A patch that mixes exposed aromatic and aliphatic side chains with many carboxylates poses a chemical problem: a binder has to cover the nonpolar surface without stripping water from charges it cannot pair. This largely helical site belonged to a DUF2293 domain-containing protein from Hyphomicrobiales, and the binder was a nanobody (VHH).

Target sequence: MATERQKTIAKNLTLLIPRVPFLDAEAIRAAAGSRHMRDLSPASAVWLATLAHVRHQHTDYDELRDEGYEKDQARFFVVDAVNAVLDQWGATRHLVSEPDSDEEWDDEDEPEDGETSALPLKHRPRPDAD

Starting nanobody: QVQLQESGGGLVQAGGSLRLSCAASGRTDDLSAIGWFRQAPGKEREFVTAISTYSGSTNYADSVKGRFTISRDNAKNTAYLQMNSLKPEDTAVYYCAGIELFRRSTKTLKVYWGQGTQVTVSS

Folding the sequences together gives this model.
């Protein structure tokens, strides 16, 4: 039985990334609903979980970290790749050209499964038929 | 290939300023960023700053934020590093770096290194 928080997370995910593929959506929803994100708004949890998921699964972020680049540096190098994936998913929010200009988040101290802010909006995701 | 030419290093007293230049030539269309790393004696080479050739966004190591500013002349494929409020711990060889990001490859960055320019900050 889904809690009210879990229902709100699902709605925020639909609004944020309406064209996200099904398996990516499942991973993001699970991460956004995790215990270590309970103090975040559902919208923030979804945004942070989306960023972490895209970085780890759809960019070379982990490879950059393995080469010795710090979190800020690796994030800098993959910003364009993250935004490209977000565009493909129809995202209503993107990383800005200066992502640290209005936001400070360092929740990558946890397992690399969820981390940063939110945006409401738009269209529901369509995990298309299997 | 990409070739990088640094200039502007030298000796300066603490609190002083220097401006480094890095001109990139050759196959520069593949560069995702231009930046600087530095290496002090006995230490590993460390990231200092970079500027995206695509968006113009910047990143700075914490140790230089607020004191160093990177900029780029789009017409000349040249990046500049303005270094202000220099401290003795800024003493290092500064290497210009041309940075190519490989999408979903076995190697994430290919870095084209300049020969380095010495910056010495005296007390």

All structures and outcomes described here were predicted by a model, and none was checked by experiment. Residues are numbered sequentially along each chain, not by an antibody scheme.

## Variant 1: S52E/R104F/L109T

S52E in CDR2 accompanied R104F/L109T in CDR3. The starting design had no reliable placement on the target, so the old residues had no assignable partners. The variant scored below the start and was dropped. It could not be placed reliably either, which left the decline unexplained.

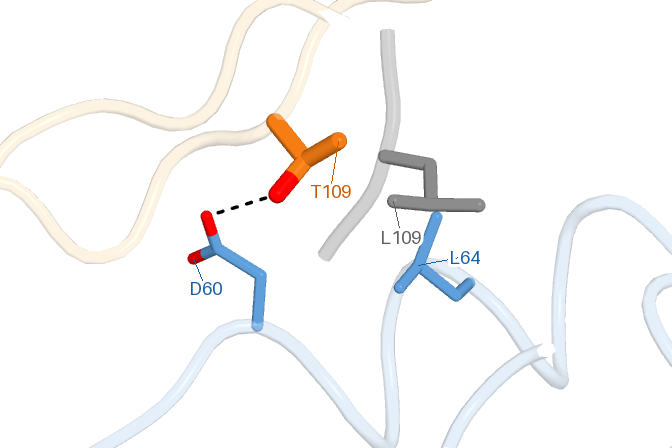
L109T is overlaid near target D60 and L64, with the old side chain gray, the new one orange and target residues blue. Here and below, any dashes link polar atoms that lie close in one sampled model; the text goes by what most predictions agree on, which may be fewer bonds.

## Variant 2: S57D/L101A/L109G

Again on the starting design, S57D added an acid to CDR2, while L101A/L109G cut back CDR3 leucines whose partners were unknown. The modelled interaction got weaker, and the start remained the current lead. No dependable pose emerged, so neither the added charge nor the lost bulk could be blamed.

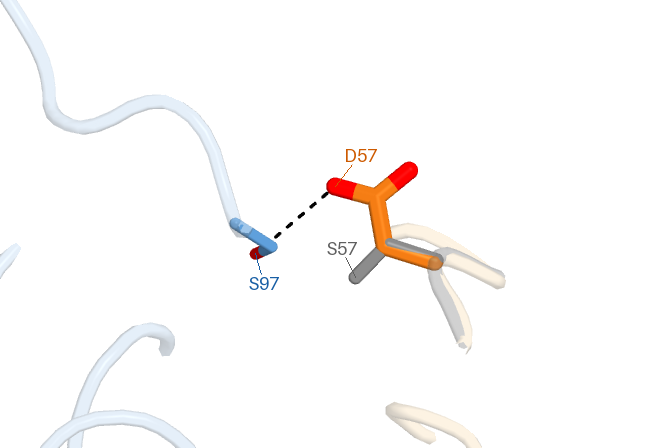
S57D is overlaid near target S97.

## Variant 3: I99F/F102G/S105G

I99F/F102G/S105G gave the still unplaced CDR3 an aromatic ring at 99 and removed the side chains at 102 and 105. This variant scored far above the start and became the current lead.

A defined pose appeared, with binder F99 resting against target Y69 and F77. The backbone of G102 hydrogen-bonded to target D60, and G105 grazed target H58 and V85. The new ring plausibly suited its aromatic neighbours, and the glycines may have let the loop settle, but the edits' separate contributions were not resolved.

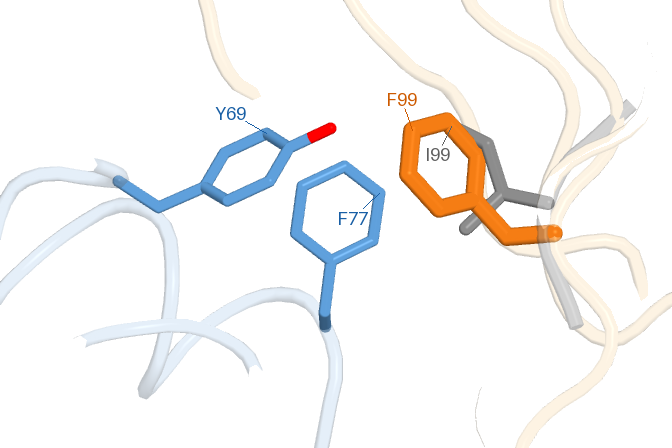
I99F is overlaid near target Y69 and F77.

## Variant 4: F99M/L101R/K107L

F99M/L101R/K107L altered CDR3 where F99 met target Y69 and F77, and L101 met target D60 and F77. Binder K107 had formed a salt bridge with target E63, lain against T59 and hydrogen-bonded to the H56 backbone.

The modelled interaction became far weaker, and the edits were discarded. The binder no longer had a clear placement. Losing both aromatic packing and a charge pair was a plausible cause, although the new arginine could also have contributed.

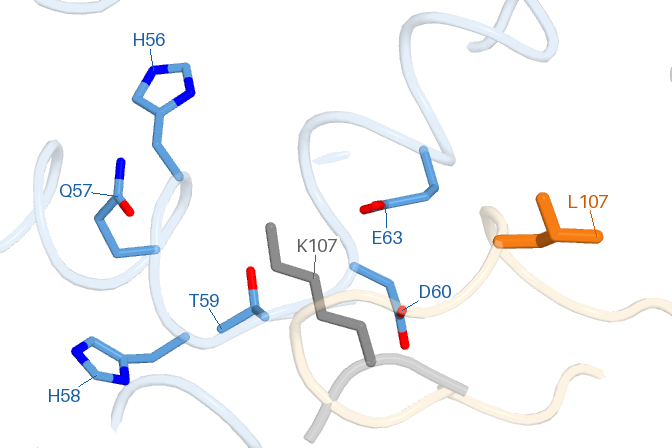
K107L is overlaid near target H56, T59, D60 and E63.

## Variant 5: I51F/T58Y/L109V

I51F/T58Y enlarged CDR2 residues that only brushed target F76. L109V shortened a CDR3 leucine that lay against target D60, E63 and L64 and hydrogen-bonded to D60 through its backbone. The result scored far below the current lead.

In a shifted pose, the new rings still only brushed F76. V109 kept D60 and L64 but lost E63 and the hydrogen bond, while binder L101 reached target L64. The added bulk apparently gained little, and valine may have been too short.

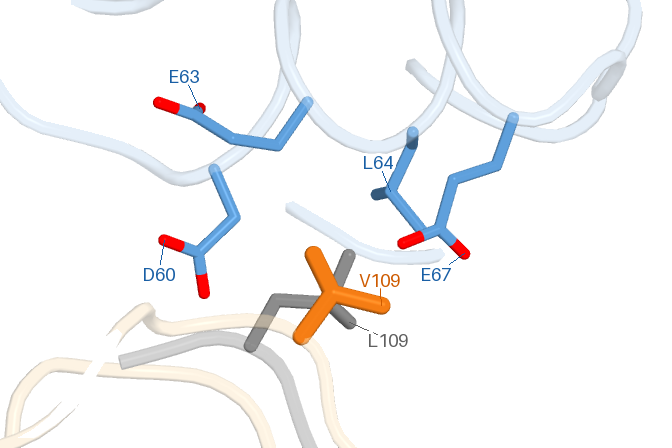
L109V is shown with target D60, E63, L64 and E67.

## Variant 6: F99K

F99K alone replaced the CDR3 ring that contacted target Y69 and F77 with a flexible, positively charged chain. The modelled interaction weakened sharply. The binder adopted a different pose, in which K99 formed a salt bridge with target D60 and touched L64 and F77. Even on this acidic surface, a new charge pair seemed a poor substitute for the ring against Y69 and F77.

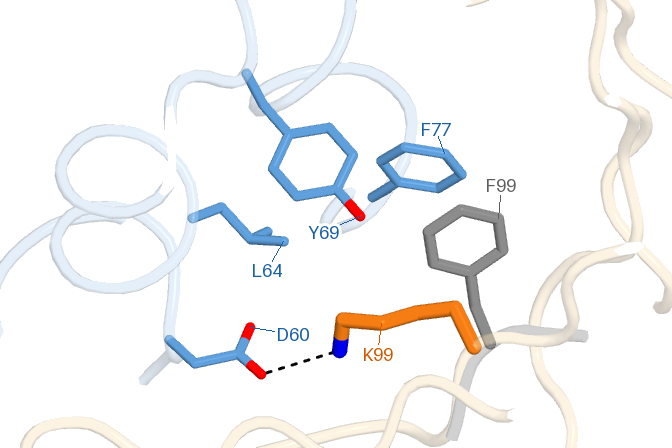
F99K is shown with target D60, L64, Y69 and F77.

## Variant 7: S55Y

S55Y put a large aromatic residue in CDR2, where serine had made only glancing contact with target D80 and S97. It scored far below the current lead.

Y55 lay against target V79, D80, N83 and S97 and hydrogen-bonded to N83. However, the pose shifted, and target E63 lost its salt bridge with binder K107 and its contact with L109. Accommodating the tyrosine probably cost more in CDR3 than it gained locally.

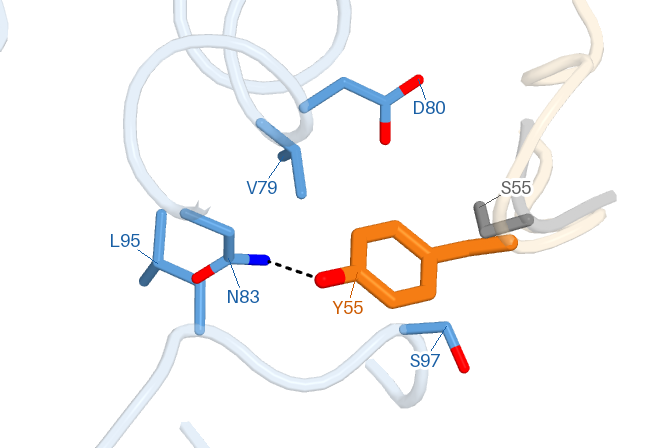
S55Y is shown with target V79, D80, N83 and S97.

## Variant 8: S57A

S57A removed the hydroxyl from a CDR2 residue resting on target S97. The variant scored about level with the current lead, and serine was retained. Alanine made the same contact, suggesting that the hydroxyl contributed little.

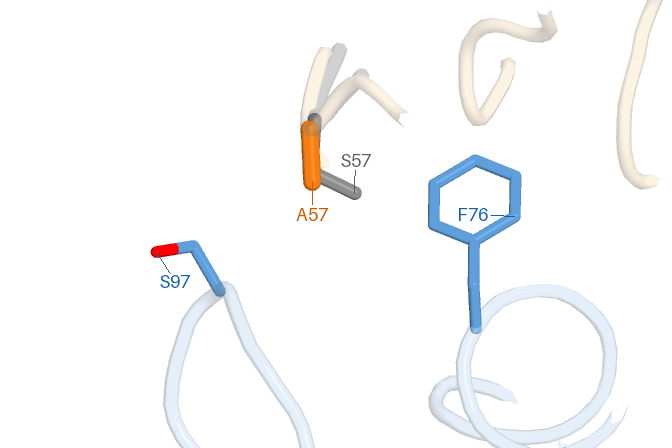
S57A is shown with target F76 and S97.

## Variant 9: S52N

S52N exchanged a CDR2 serine, hydrogen-bonded to target D80, for a longer amide. The modelled interaction got stronger, making this the current lead.

N52 lay against target F76 and hydrogen-bonded to its backbone. As the pose shifted, binder S55 bonded to D80 through both backbone and side chain, while L109 lost its backbone bond to target D60. The gain probably came from CDR2 securing F76 while still satisfying D80.

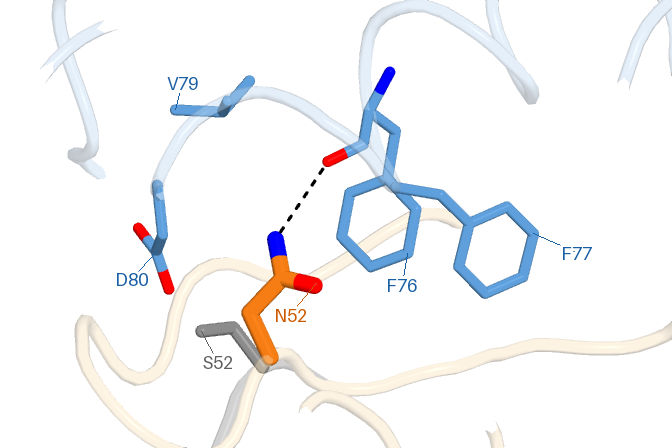
S52N is shown with target F76, F77, V79 and D80.

## Variant 10: N52T/L101V/G102I

N52T/L101V/G102I introduced beta-branched residues into CDR2 and CDR3. N52 had bonded to the target F76 backbone, L101 now lay on target F77 and V78, and the G102 backbone bonded to target D60. The variant scored below the current lead.

T52 touched F76 without the hydrogen bond, V101 moved to D60, and I102 found no lasting partner. The shifted pose gave binder T53 and Y54 backbone bonds to target D80, but separated framework F37 and F47 from target Y69 and Q73, respectively. The scattered losses apparently outweighed the gains.

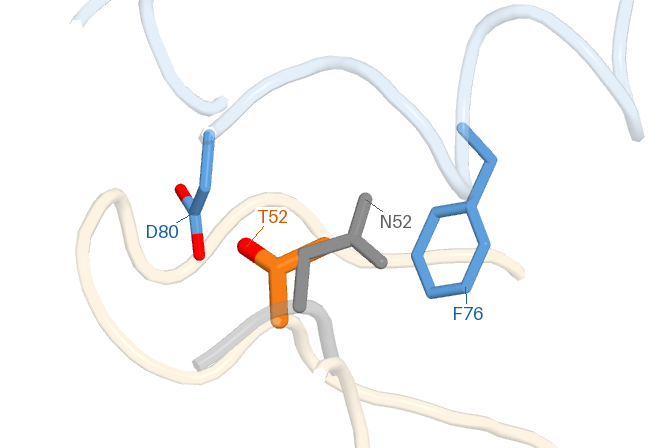
N52T is overlaid near target F76 and D80.

## Variant 11: S55D/N59Q/L109G

S55D/N59Q changed CDR2 residues that bonded to target D80 and rested on F76, respectively. L109G removed the side chain covering target D60, E63 and L64. A far weaker modelled interaction followed, with no trustworthy pose. Repulsion between the new aspartate and D80, together with lost leucine packing, offered a likely explanation.

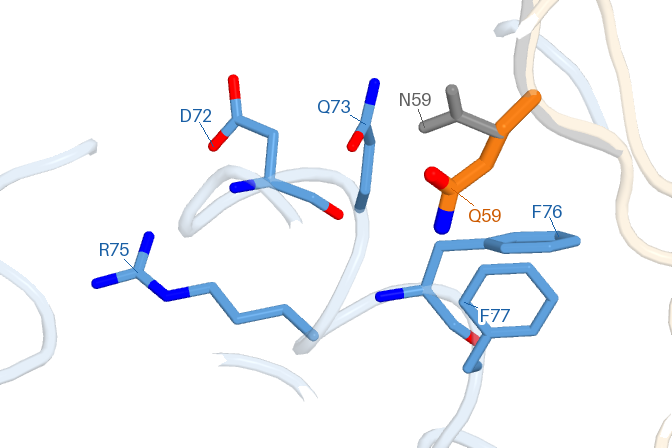
N59Q is overlaid near target D72, Q73 and F76.

## Variant 12: A50R/L101F/L109R

A50R/L101F/L109R enlarged residues already in contact with the target: A50 in CDR2 met F76 and F77, L101 met F77 and V78, and L109 met D60, E63 and L64. The combination scored far below the current lead and could not be positioned with confidence. Arginine may have been too large and polar for the space alanine occupied, although that edit was not isolated.

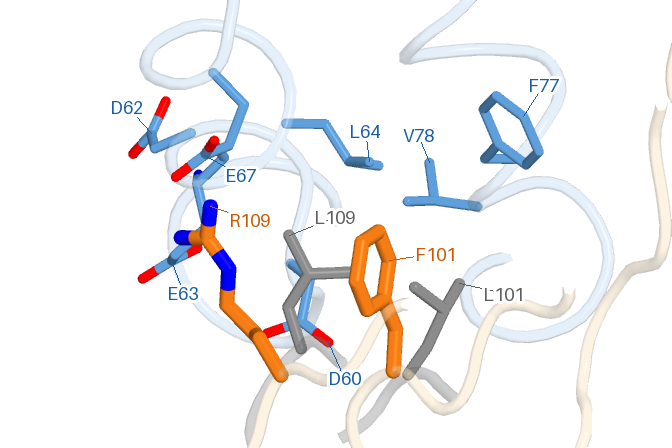
L101F/L109R is overlaid near target D60, E63, L64, F77 and V78.

## Variant 13: N52V

N52V replaced the CDR2 amide that bonded to the target F76 backbone with a nonpolar branch. The modelled interaction got much weaker.

V52 nevertheless touched target F76, F77, V79 and D80. Binder Y54 gained a backbone bond to D80, and S57 reached F76 and bonded to the target S97 backbone. Valine's side chain cannot hydrogen-bond, so the polar contact at 52 seemed to matter more than these additions.

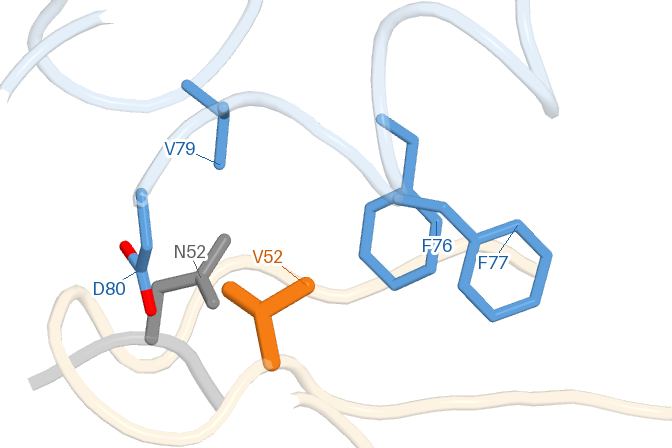
N52V is shown with target F76, F77, V79 and D80.

## Variant 14: A33Q/L101N/G105A

A33Q in CDR1 and L101N in CDR3 put amides in place of nonpolar residues on target F77, with L101 also touching V78. G105A changed a CDR3 residue that by then had no stable partner. The variant scored far below the current lead.

Both amides hydrogen-bonded to the F77 backbone, Q33 lay against F76 and F77, and A105 grazed target V85 and Q88. The pose shifted, binder N52 traded the F76 backbone for D80, and S55 lost its bonds to D80. The new bonds may have come at the expense of the CDR2 arrangement.

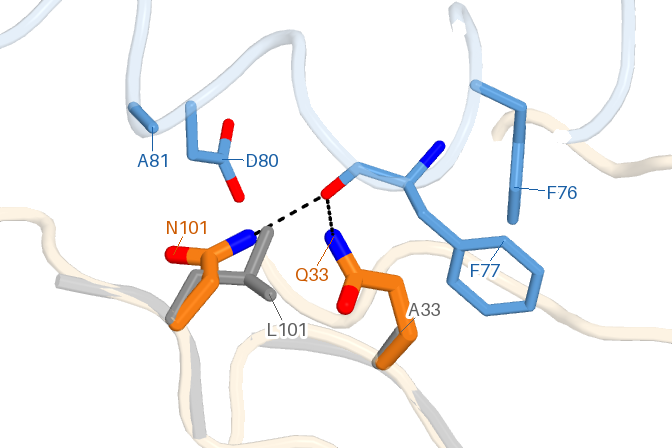
A33Q/L101N is overlaid near target F76, F77, D80 and A81.

## Variant 15: A50M/N52E/R104Y

A50M/N52E altered the CDR2 alanine against target F76 and F77 and the asparagine bonded to the F76 backbone. R104Y replaced a CDR3 arginine that only skimmed target H58. The modelled interaction was far weaker, and no credible pose remained. Crowding at 50 and a carboxylate near target D80 were both possible causes.

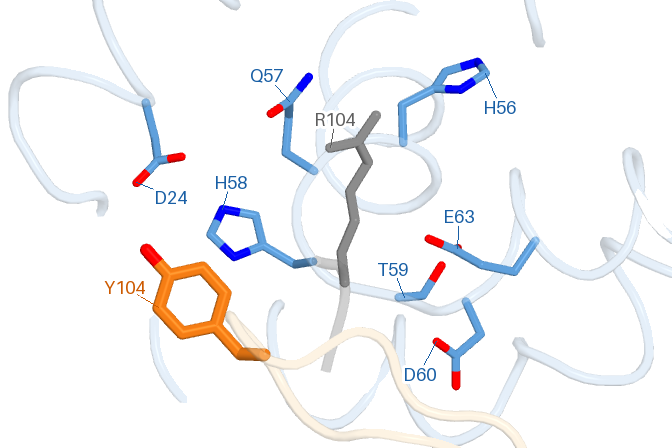
R104Y is overlaid near target H56, H58, D60 and E63.

## Final design and site preferences

The best design was variant 9, which carried S52N/I99F/F102G/S105G and scored far above the start, with a confidently predicted interface.

Final sequence: QVQLQESGGGLVQAGGSLRLSCAASGRTDDLSAIGWFRQAPGKEREFVTAINTYSGSTNYADSVKGRFTISRDNAKNTAYLQMNSLKPEDTAVYYCAGFELGRRGTKTLKVYWGQGTQVTVSS

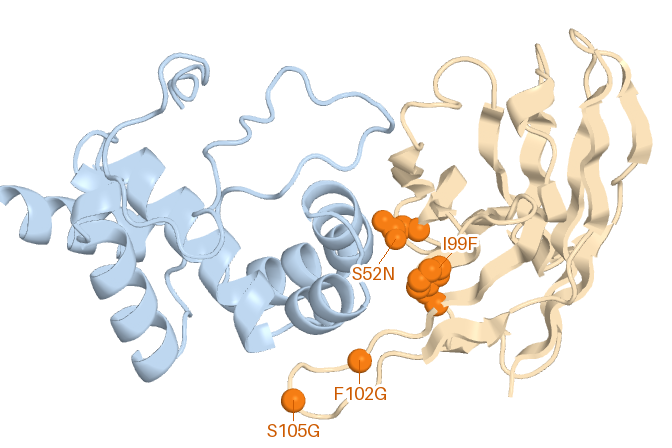
The final complex is shown with the target pale blue, the binder pale orange and side chains that differ from the start as orange spheres.

The predictions favored a mostly nonpolar cover for target Y69, F76 and F77, supplied by binder F99, framework F37 and F47, L101, and the small side chains of A33 and A50. Around it they favored neutral hydrogen-bonding groups: N52 for the target F76 backbone, a small polar S55 for D80, and the G102 backbone for D60. Binder L109 covered target D60, E63 and L64, while position 57 accepted serine or alanine.

Single edits gave the clearest support for an aromatic ring at 99, an amide at 52 and a small residue at 55, and argued against lysine, valine and tyrosine at those respective positions. Combined edits suggested, less firmly, avoiding bulk at 50, acids at 52 or 55, and replacement of L101 or L109. Extra local contacts were not in themselves favored by the predictions, particularly when they displaced existing packing or hydrogen bonds.